# Designing an antibody against RstA

The site addressed here on RstA, a DNA-binding transcriptional regulator from Enterobacteriaceae, posed a mixed chemical problem. Acidic side chains, which are costly to take out of water, lay beside hydrophobic helix and strand surfaces, and one antibody Fv had to accommodate both. All structures and binding outcomes were computed from models of the complex, not measured.

Target sequence: MNTIVFVEDDAEVGSLIAAYLAKHDMQVTVEPRGDQAEETILRENPDLVLLDIMLPGKDGMTICRDLRAKWSGPIVLLTSPR

Starting Fv: VH: QVQLVQSGAEVKKPGSSVKVSCKASGGTFSDLLFSWVRQAPGQGLEWMGSIISFIDETNYAQKFQGRVTITADESTSTAYMELSSLRSEDTAVYYCARRGFDKRHHWGQGTLVTVSS VL: DIQMTQSPSSVSASVGDRVTITCRASQGIGNRFNWYQQKPGKAPKLLIYAASYLQSGVPSRFSGSGSGTDFTLTISSLQPEDFATYYCQQTTLQKTFGQGTKVEIK

A model of the two together, with the target as the first chain:
């Protein structure tokens, strides 16, 4: 089973996306706090990170940059198209 | 700019159903969450449910479970809310609201549904 | 369901006044909490998300504070366009609104 850390502060969005991914045999850990994202990702060492860019406090771009110094796995950034 | 345009006002009899549409236009399909919120005349706001349209996952308010169905059509960028077994206390303005991945909130203009015998 | 109780039900105030509205959750919700403004005949407008974060385009005279069960919206210097009804909302899985607080001209 592939493991995912989903960094998302909205409880409803986190729960609905996790439920959807579970139907596709993916185990999702939802991390609601941007300031905890690096620690959670390093601890969980997931196969994939889904990362909301627009988080309260520490934004996803900052998390991504800080994380890249320490962790090399794939990160998908969630953003609106322009 | 994203705009939400809702279907027009409706007058319904008790026991019938109503289906309100909410079309997103004026932008790209970056919708994350569509929500339905109603407001009875002179009353406060009441959340009814939400859908993440691109994965078709729904979350319903407990009060409306069994009476509300929320759907979305990605090809037309339209969300729908259907409320069945209507009663006079369902008379309200029904709003759709959209939240993108950018955390921007957009609201439709509201749809008045009047339930009267 | 988590119940949200706003106080006061209404406030009579003058332009320039400091206005404080409170909202209490029936159980802890962390910072999963929003404030909305609604003017008559209009859809609601998000002011504050995650308890204390100002939505883009909202004037800085609005501020939110609190965590857990007790939350506050403050308008530091009331302006004519701020006369409206304000709603709190808990944003866990079963979202519920407070009953509203009407801010009106004294």
């Amino acid at each position: 089973m592939n493991t995912i850390v989903f960094v998302e502060d909205d409880a409803e969005v986190g729960s609905l996306i996790a439920a959807y991914l579970a139907k596709h045999d993916m185990q999702v850990t939802v991390e609601p706090r941007g300031d905890q994202a690096e620690e959670t990702i390093l601890r969980e060492n997931p196969d994939l990170v889904l990362l909301d860019i627009m988080l309260p406090g520490k934004d996803g771009m900052t998390i991504c940059r800080d994380l890249r110094a320490k962790w090399s796995g794939p990160i998908v950034l969630l953003t609106s198209p322009r | 700019q994203v705009q939400l345009v809702q279907s027009g006002a409706e007058v319904k009899k008790p026991g019938s159903s109503v289906k309100v549409s909410c079309k997103a236009s004026g932008g790209t399909f970056s919708d994350l969450l569509f929500s339905w919120v109603r407001q009875a005349p002179g009353q406060g706001l009441e959340w009814m449910g939400s859908i993440i349209s691109f994965i078709d996952e729904t979350n319903y308010a407990q009060k409306f479970q069994g009476r509300v169905t929320i759907t979305a059509d990605e090809s037309t960028s339209t969300a729908y809310m259907e409320l069945s077994s209507l009663r006079s206390e369902d008379t309200a303005v029904y709003y759709c609201a959209r939240r993108g991945f950018d955390k921007r909130h957009h609201w439709g203009q509201g749809t008045l549904v009047t339930v009267s015998s | 369901d988590i119940q949200m109780t706003q106080s006061p039900s209404s406030v009579s105030a003058s332009v320039g006044d400091r206005v404080t509205i409170t909202c209490r959750a029936s159980q802890g919700i962390g910072n999963r909490f929003n404030w909305y403004q609604q003017k008559p005949g209009k859809a609601p407008k998000l002011l504050i998300y995650a308890a204390s974060y100002l939505q883009s385009g909202v004037p800085s005279r609005f501020s939110g504070s609190g965590s857990g069960t007790d939350f506050t919206l403050t308008i530091s210097s009331l302006q004519p366009e701020d006369f409206a009804t304000y709603y709190c909302q808990q944003t866990t899985l079963q979202k519920t609104f407070g009953q509203g607080t009407k801010v009106e001209i004294k």

The prefixes H: and L: mark the antibody's heavy and light chains, and target residues have no prefix. Numbering runs sequentially along each chain. Each design was built on, and compared with, the best one so far, called the incumbent.

## 1. H:K103M

With H:K103M in place, predicted binding fell sharply. This CDR-H3 lysine had formed salt bridges with D9 and D52, packed against M54 and hydrogen-bonded to its backbone. Methionine has similar reach but no charge, and the variant could not be placed reliably on the target. The acidic cluster probably needed a cation.

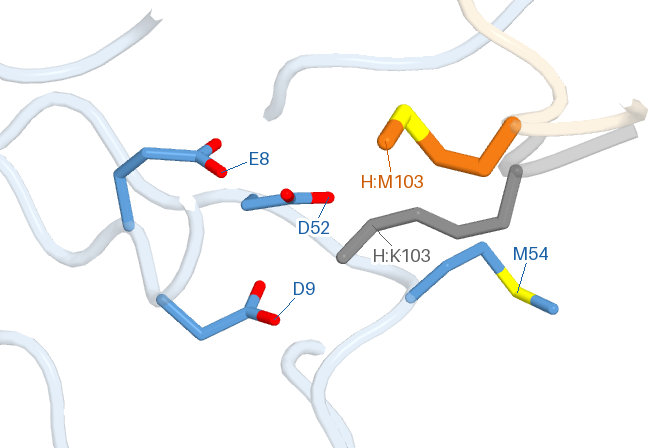
H:K103M is overlaid on the earlier pose near E8, D9, D52 and M54, with the old side chain gray, the new one orange and target residues blue. Only one of the repeated predictions is pictured each time, with dashes for its possible hydrogen bonds; some don't hold up in repeat predictions, and the text doesn't count them.

## 2. H:S50G/H:F101Y/L:R32V

The binder with H:S50G/H:F101Y/L:R32V was predicted to underperform the incumbent. Glycine lost the hydrogen bond from H:S50, in CDR-H2, to E12, and the short CDR-L1 valine only grazed A11, where arginine had packed. The CDR-H3 tyrosine kept the contacts with L78, T79 and S80 and added P81, while H:R99 lost its salt bridge to D10. No single mutation could be blamed.

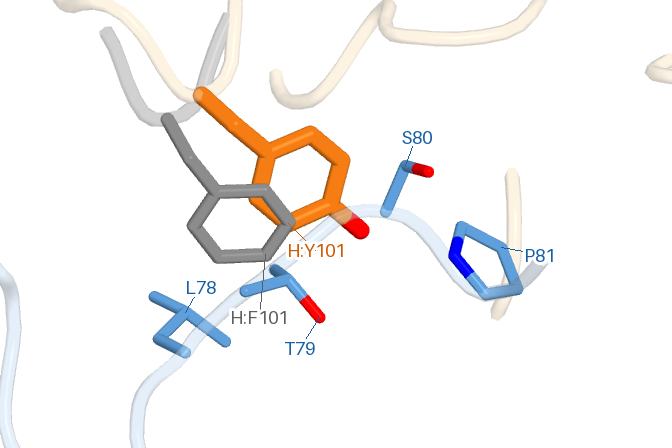
H:F101Y is shown beside L78, T79, S80 and P81.

## 3. H:D102N

For H:D102N, the computed verdict was an essentially equivalent binder. Aspartate and asparagine, nearly identical in shape, both rested against S80, suggesting that charge mattered little at this CDR-H3 position. The incumbent was retained.

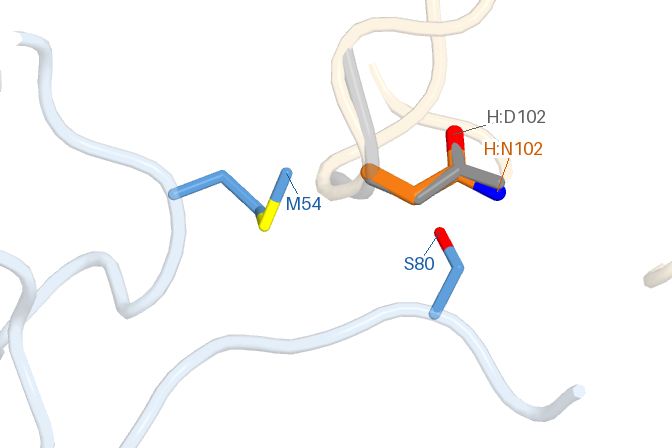
H:D102N is shown with M54 and S80.

## 4. H:L33F

H:L33F rendered the binder far less potent in the prediction. The CDR-H1 leucine had packed against E12, whereas phenylalanine yielded no dependable model of the complex. The larger, rigid ring may not have fitted so close to the target helix.

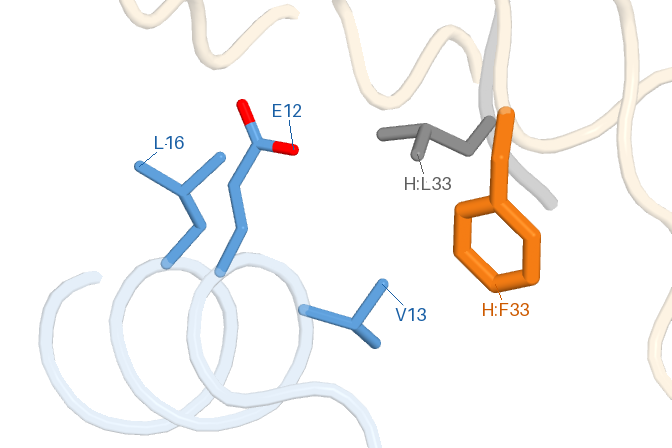
H:L33F is shown near E12, V13 and L16.

## 5. H:E57M

When H:E57M was modeled, it appeared to enhance binding. The CDR-H2 glutamate had lain against L16 and Y20 and formed a salt bridge with K23. Methionine gave up that ion pair, kept the packing and reached A19 as well. A flexible nonpolar chain evidently suited this largely hydrophobic helix face better than a carboxylate. This design became the incumbent.

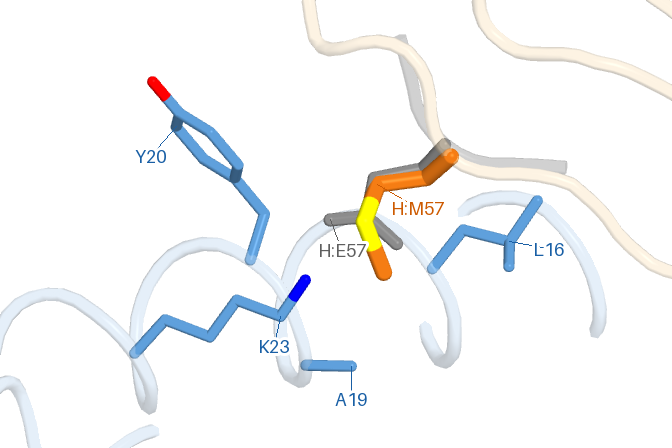
H:E57M is shown with L16, A19, Y20 and K23.

## 6. L:R32Y

For the L:R32Y variant, predicted affinity stayed about level. Tyrosine packed on A11 as arginine had, so positive charge seemed dispensable here. Elsewhere, L:L93 gained contact with S15, while L:Y53 lost its hydrogen bond to the G57 backbone. The mutation was not kept.

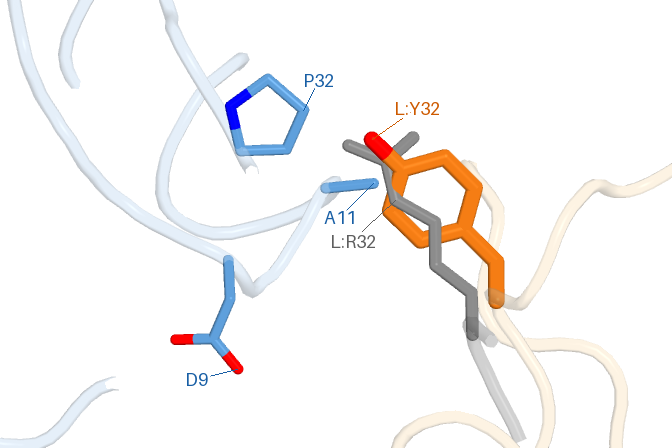
L:R32Y is shown near D9, A11 and P32.

## 7. H:S50R/L:T91I/L:L93Y

With H:S50R/L:T91I/L:L93Y in place, expected binding dropped steeply. H:S50 had hydrogen-bonded to E12, and in CDR-L3, L:L93 had packed on that glutamate while L:T91 lay at the edge of A11. No convincing bound arrangement emerged. Although arginine can pair with glutamate, all three replacements added bulk and may have crowded this stretch of helix. Their effects could not be separated.

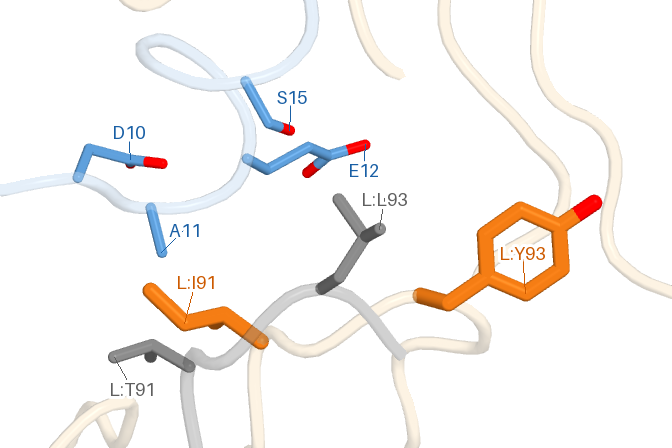
L:L93Y and L:T91I are shown with D10, A11, E12 and S15.

## 8. L:T91L

The binder with L:T91L fell far short of the incumbent in predicted binding. Threonine and leucine alike scarcely reached A11, so target contacts did not explain the loss. Leucine may have disturbed the packing of the antibody's own loops.

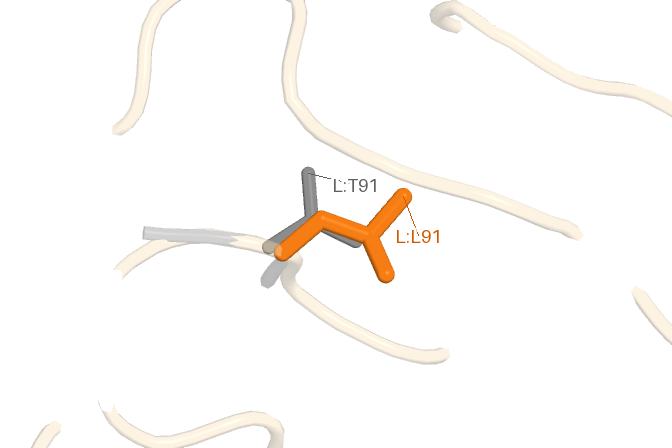
L:T91L is shown with no target residue near enough to be drawn.

## 9. H:S50A/H:N59Q/L:Y53F

The computed verdict on H:S50A/H:N59Q/L:Y53F was a severely impaired binder. H:S50 and H:N59, both in CDR-H2, had hydrogen-bonded to E12, and L:Y53, in CDR-L2, to the G57 backbone. The mutations removed the serine and tyrosine hydroxyls and lengthened the amide side chain, leaving the binding mode uncertain. Because the G57 bond had disappeared without evident cost in design 6, disruption around E12 was the likelier, though unproven, cause.

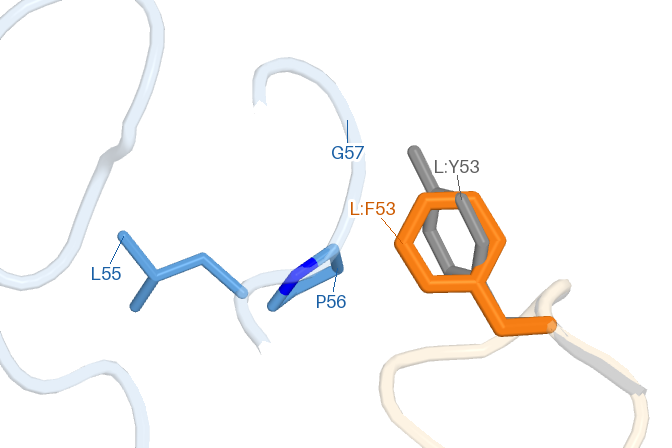
L:Y53F is overlaid on the earlier pose beside L55, P56 and G57.

## 10. H:T28S

H:T28S left the binder neither clearly more nor less potent in the model. Threonine at this CDR-H1 position had just brushed P81, and serine brushed P81 and R82. A methyl group at the rim apparently counted for little, and the incumbent stood.

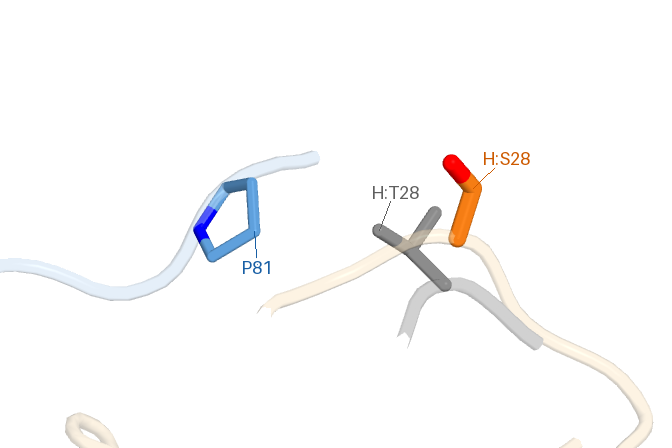
H:T28S is shown near P81.

## 11. H:F101W

Modeling H:F101W indicated enhanced binding. In the incumbent, phenylalanine had packed on L78 and S80. The larger indole kept these contacts and extended to V13, I17, D52 and T79, while H:W101 and H:D102 both gained backbone hydrogen bonds to S80. Tryptophan seemed to fill the space between helix and strand more completely, and this design became the incumbent.

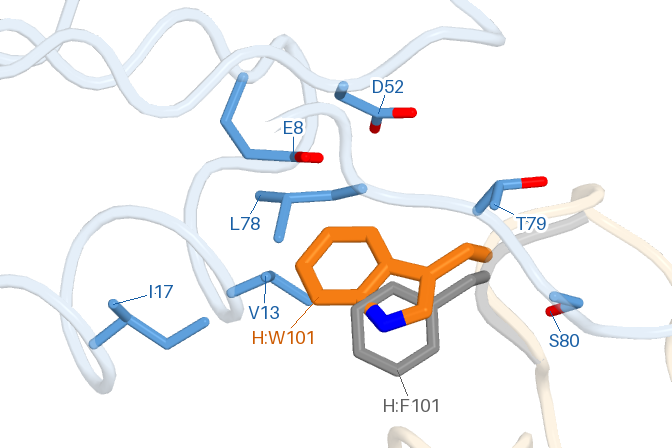
H:F101W is shown among E8, V13, I17, D52, L78, T79 and S80.

## 12. H:S30D/H:D102N/H:K103R

For the H:S30D/H:D102N/H:K103R variant, predicted affinity rose. In CDR-H1, aspartate retained serine's contact with P81 and added packing and a hydrogen bond to S80. H:N102 preserved the existing S80 contacts. H:R103 lost the hydrogen bond to the M54 backbone but still packed on that residue, and it formed salt bridges with E8 as well as D9 and D52, as suits a broad guanidinium group.

H:D102N alone had been neutral on an earlier incumbent, which pointed toward the other mutations without crediting either individually. All three were carried forward.

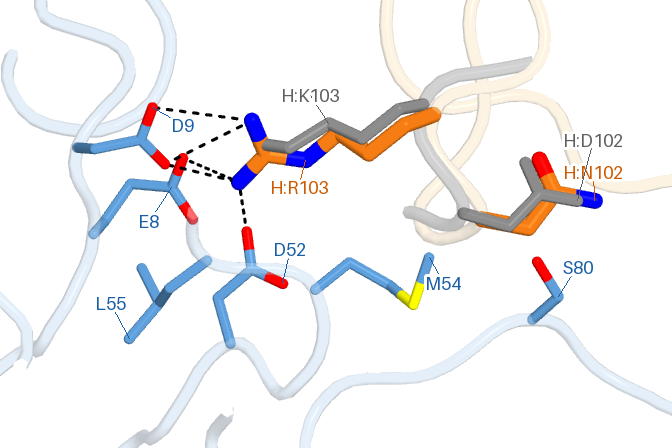
H:K103R and H:D102N are shown with E8, D9, D52, M54, L55 and S80.

## 13. H:M57E/H:W101F/L:R32Y

With H:M57E/H:W101F/L:R32Y in place, modeled binding fell. Glutamate recovered the K23 salt bridge but lost A19. Phenylalanine shifted toward S80 and P81, abandoning V13, I17 and D52, and H:N102 lost its hold on S80. Tyrosine again packed on A11. Since L:R32Y had been neutral earlier, the two reversions probably accounted for the decline.

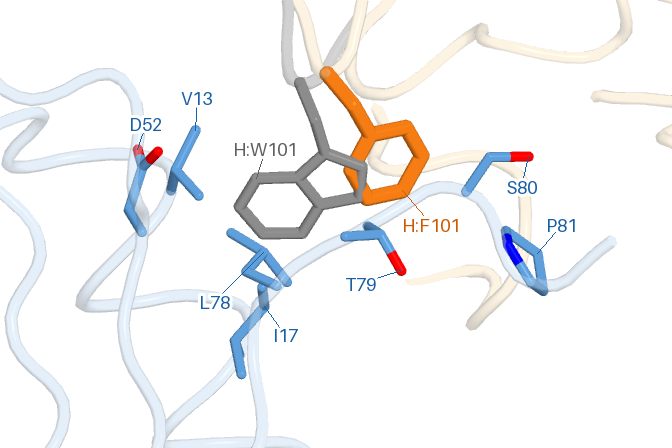
H:W101F is shown with V13, I17, D52, L78, T79, S80 and P81.

## 14. H:R103M

The binder with H:R103M was predicted to underperform the incumbent by a wide margin. The salt bridges to E8, D9 and D52 vanished, and methionine found no stable contact, even with M54. H:W101 also lost V13, and H:N102 its hydrogen bond to S80. As in design 1, the cation appeared important, perhaps anchoring the whole loop.

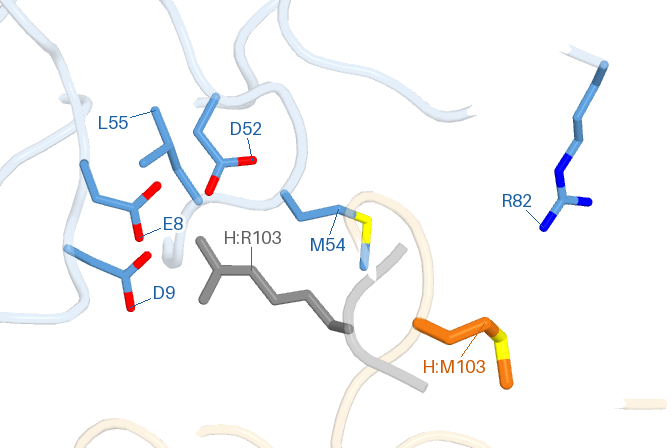
H:R103M is shown near E8, D9, D52, M54, L55 and R82.

## 15. H:N59Y

For H:N59Y, the prediction was a greatly impaired binder. Asparagine had hydrogen-bonded to E12 and packed against both E12 and L16, whereas tyrosine gave no trustworthy complex. Its hydroxyl sits at the end of a bulky ring and probably could not replace the compact amide.

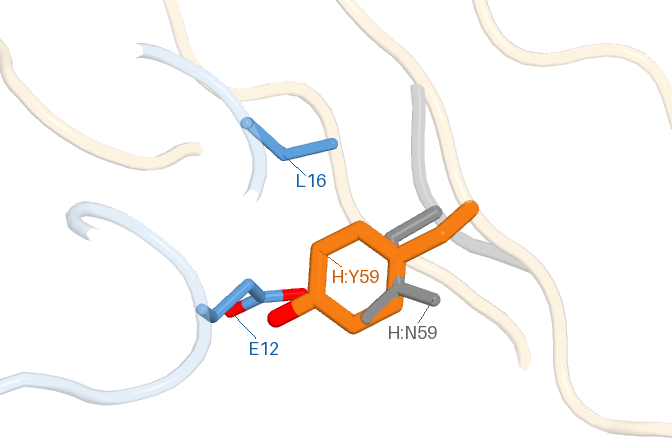
H:N59Y is overlaid on the earlier pose beside E12 and L16.

## What the target wants

Design 12 was the best overall, carrying H:S30D/H:E57M/H:F101W/H:D102N/H:K103R. Its interface was modeled with confidence, and its predicted binding was far better than that of the starting Fv.

Final sequence: VH: QVQLVQSGAEVKKPGSSVKVSCKASGGTFDDLLFSWVRQAPGQGLEWMGSIISFIDMTNYAQKFQGRVTITADESTSTAYMELSSLRSEDTAVYYCARRGWNRRHHWGQGTLVTVSS VL: DIQMTQSPSSVSASVGDRVTITCRASQGIGNRFNWYQQKPGKAPKLLIYAASYLQSGVPSRFSGSGSGTDFTLTISSLQPEDFATYYCQQTTLQKTFGQGTKVEIK

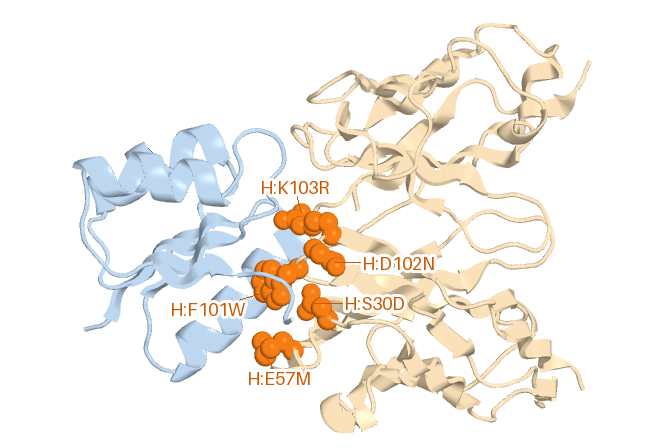
The final complex is shown with the target pale blue, the binder pale orange and side chains that differ from the start as orange spheres.

The predictions favored a cation at H:103 facing E8, D9 and D52, with arginine in the best design. They favored tryptophan at H:101, spanning V13, I17 and L78, and methionine at H:57 along L16, A19 and Y20, even at the cost of a salt bridge. H:D30 supplied a hydrogen bond to S80, though its separate value was untested.

Around E12, the models preferred the existing arrangement: small hydrogen-bond donors at H:50 and H:59 and leucine at H:33, alongside the untested salt bridge from L:K95. The replacements tried singly at H:28, H:102 and L:32 made little difference. The changes to avoid, by these predictions, were removing the charge at H:103, adding bulk or losing hydrogen bonds around E12, and enlarging L:T91 to leucine.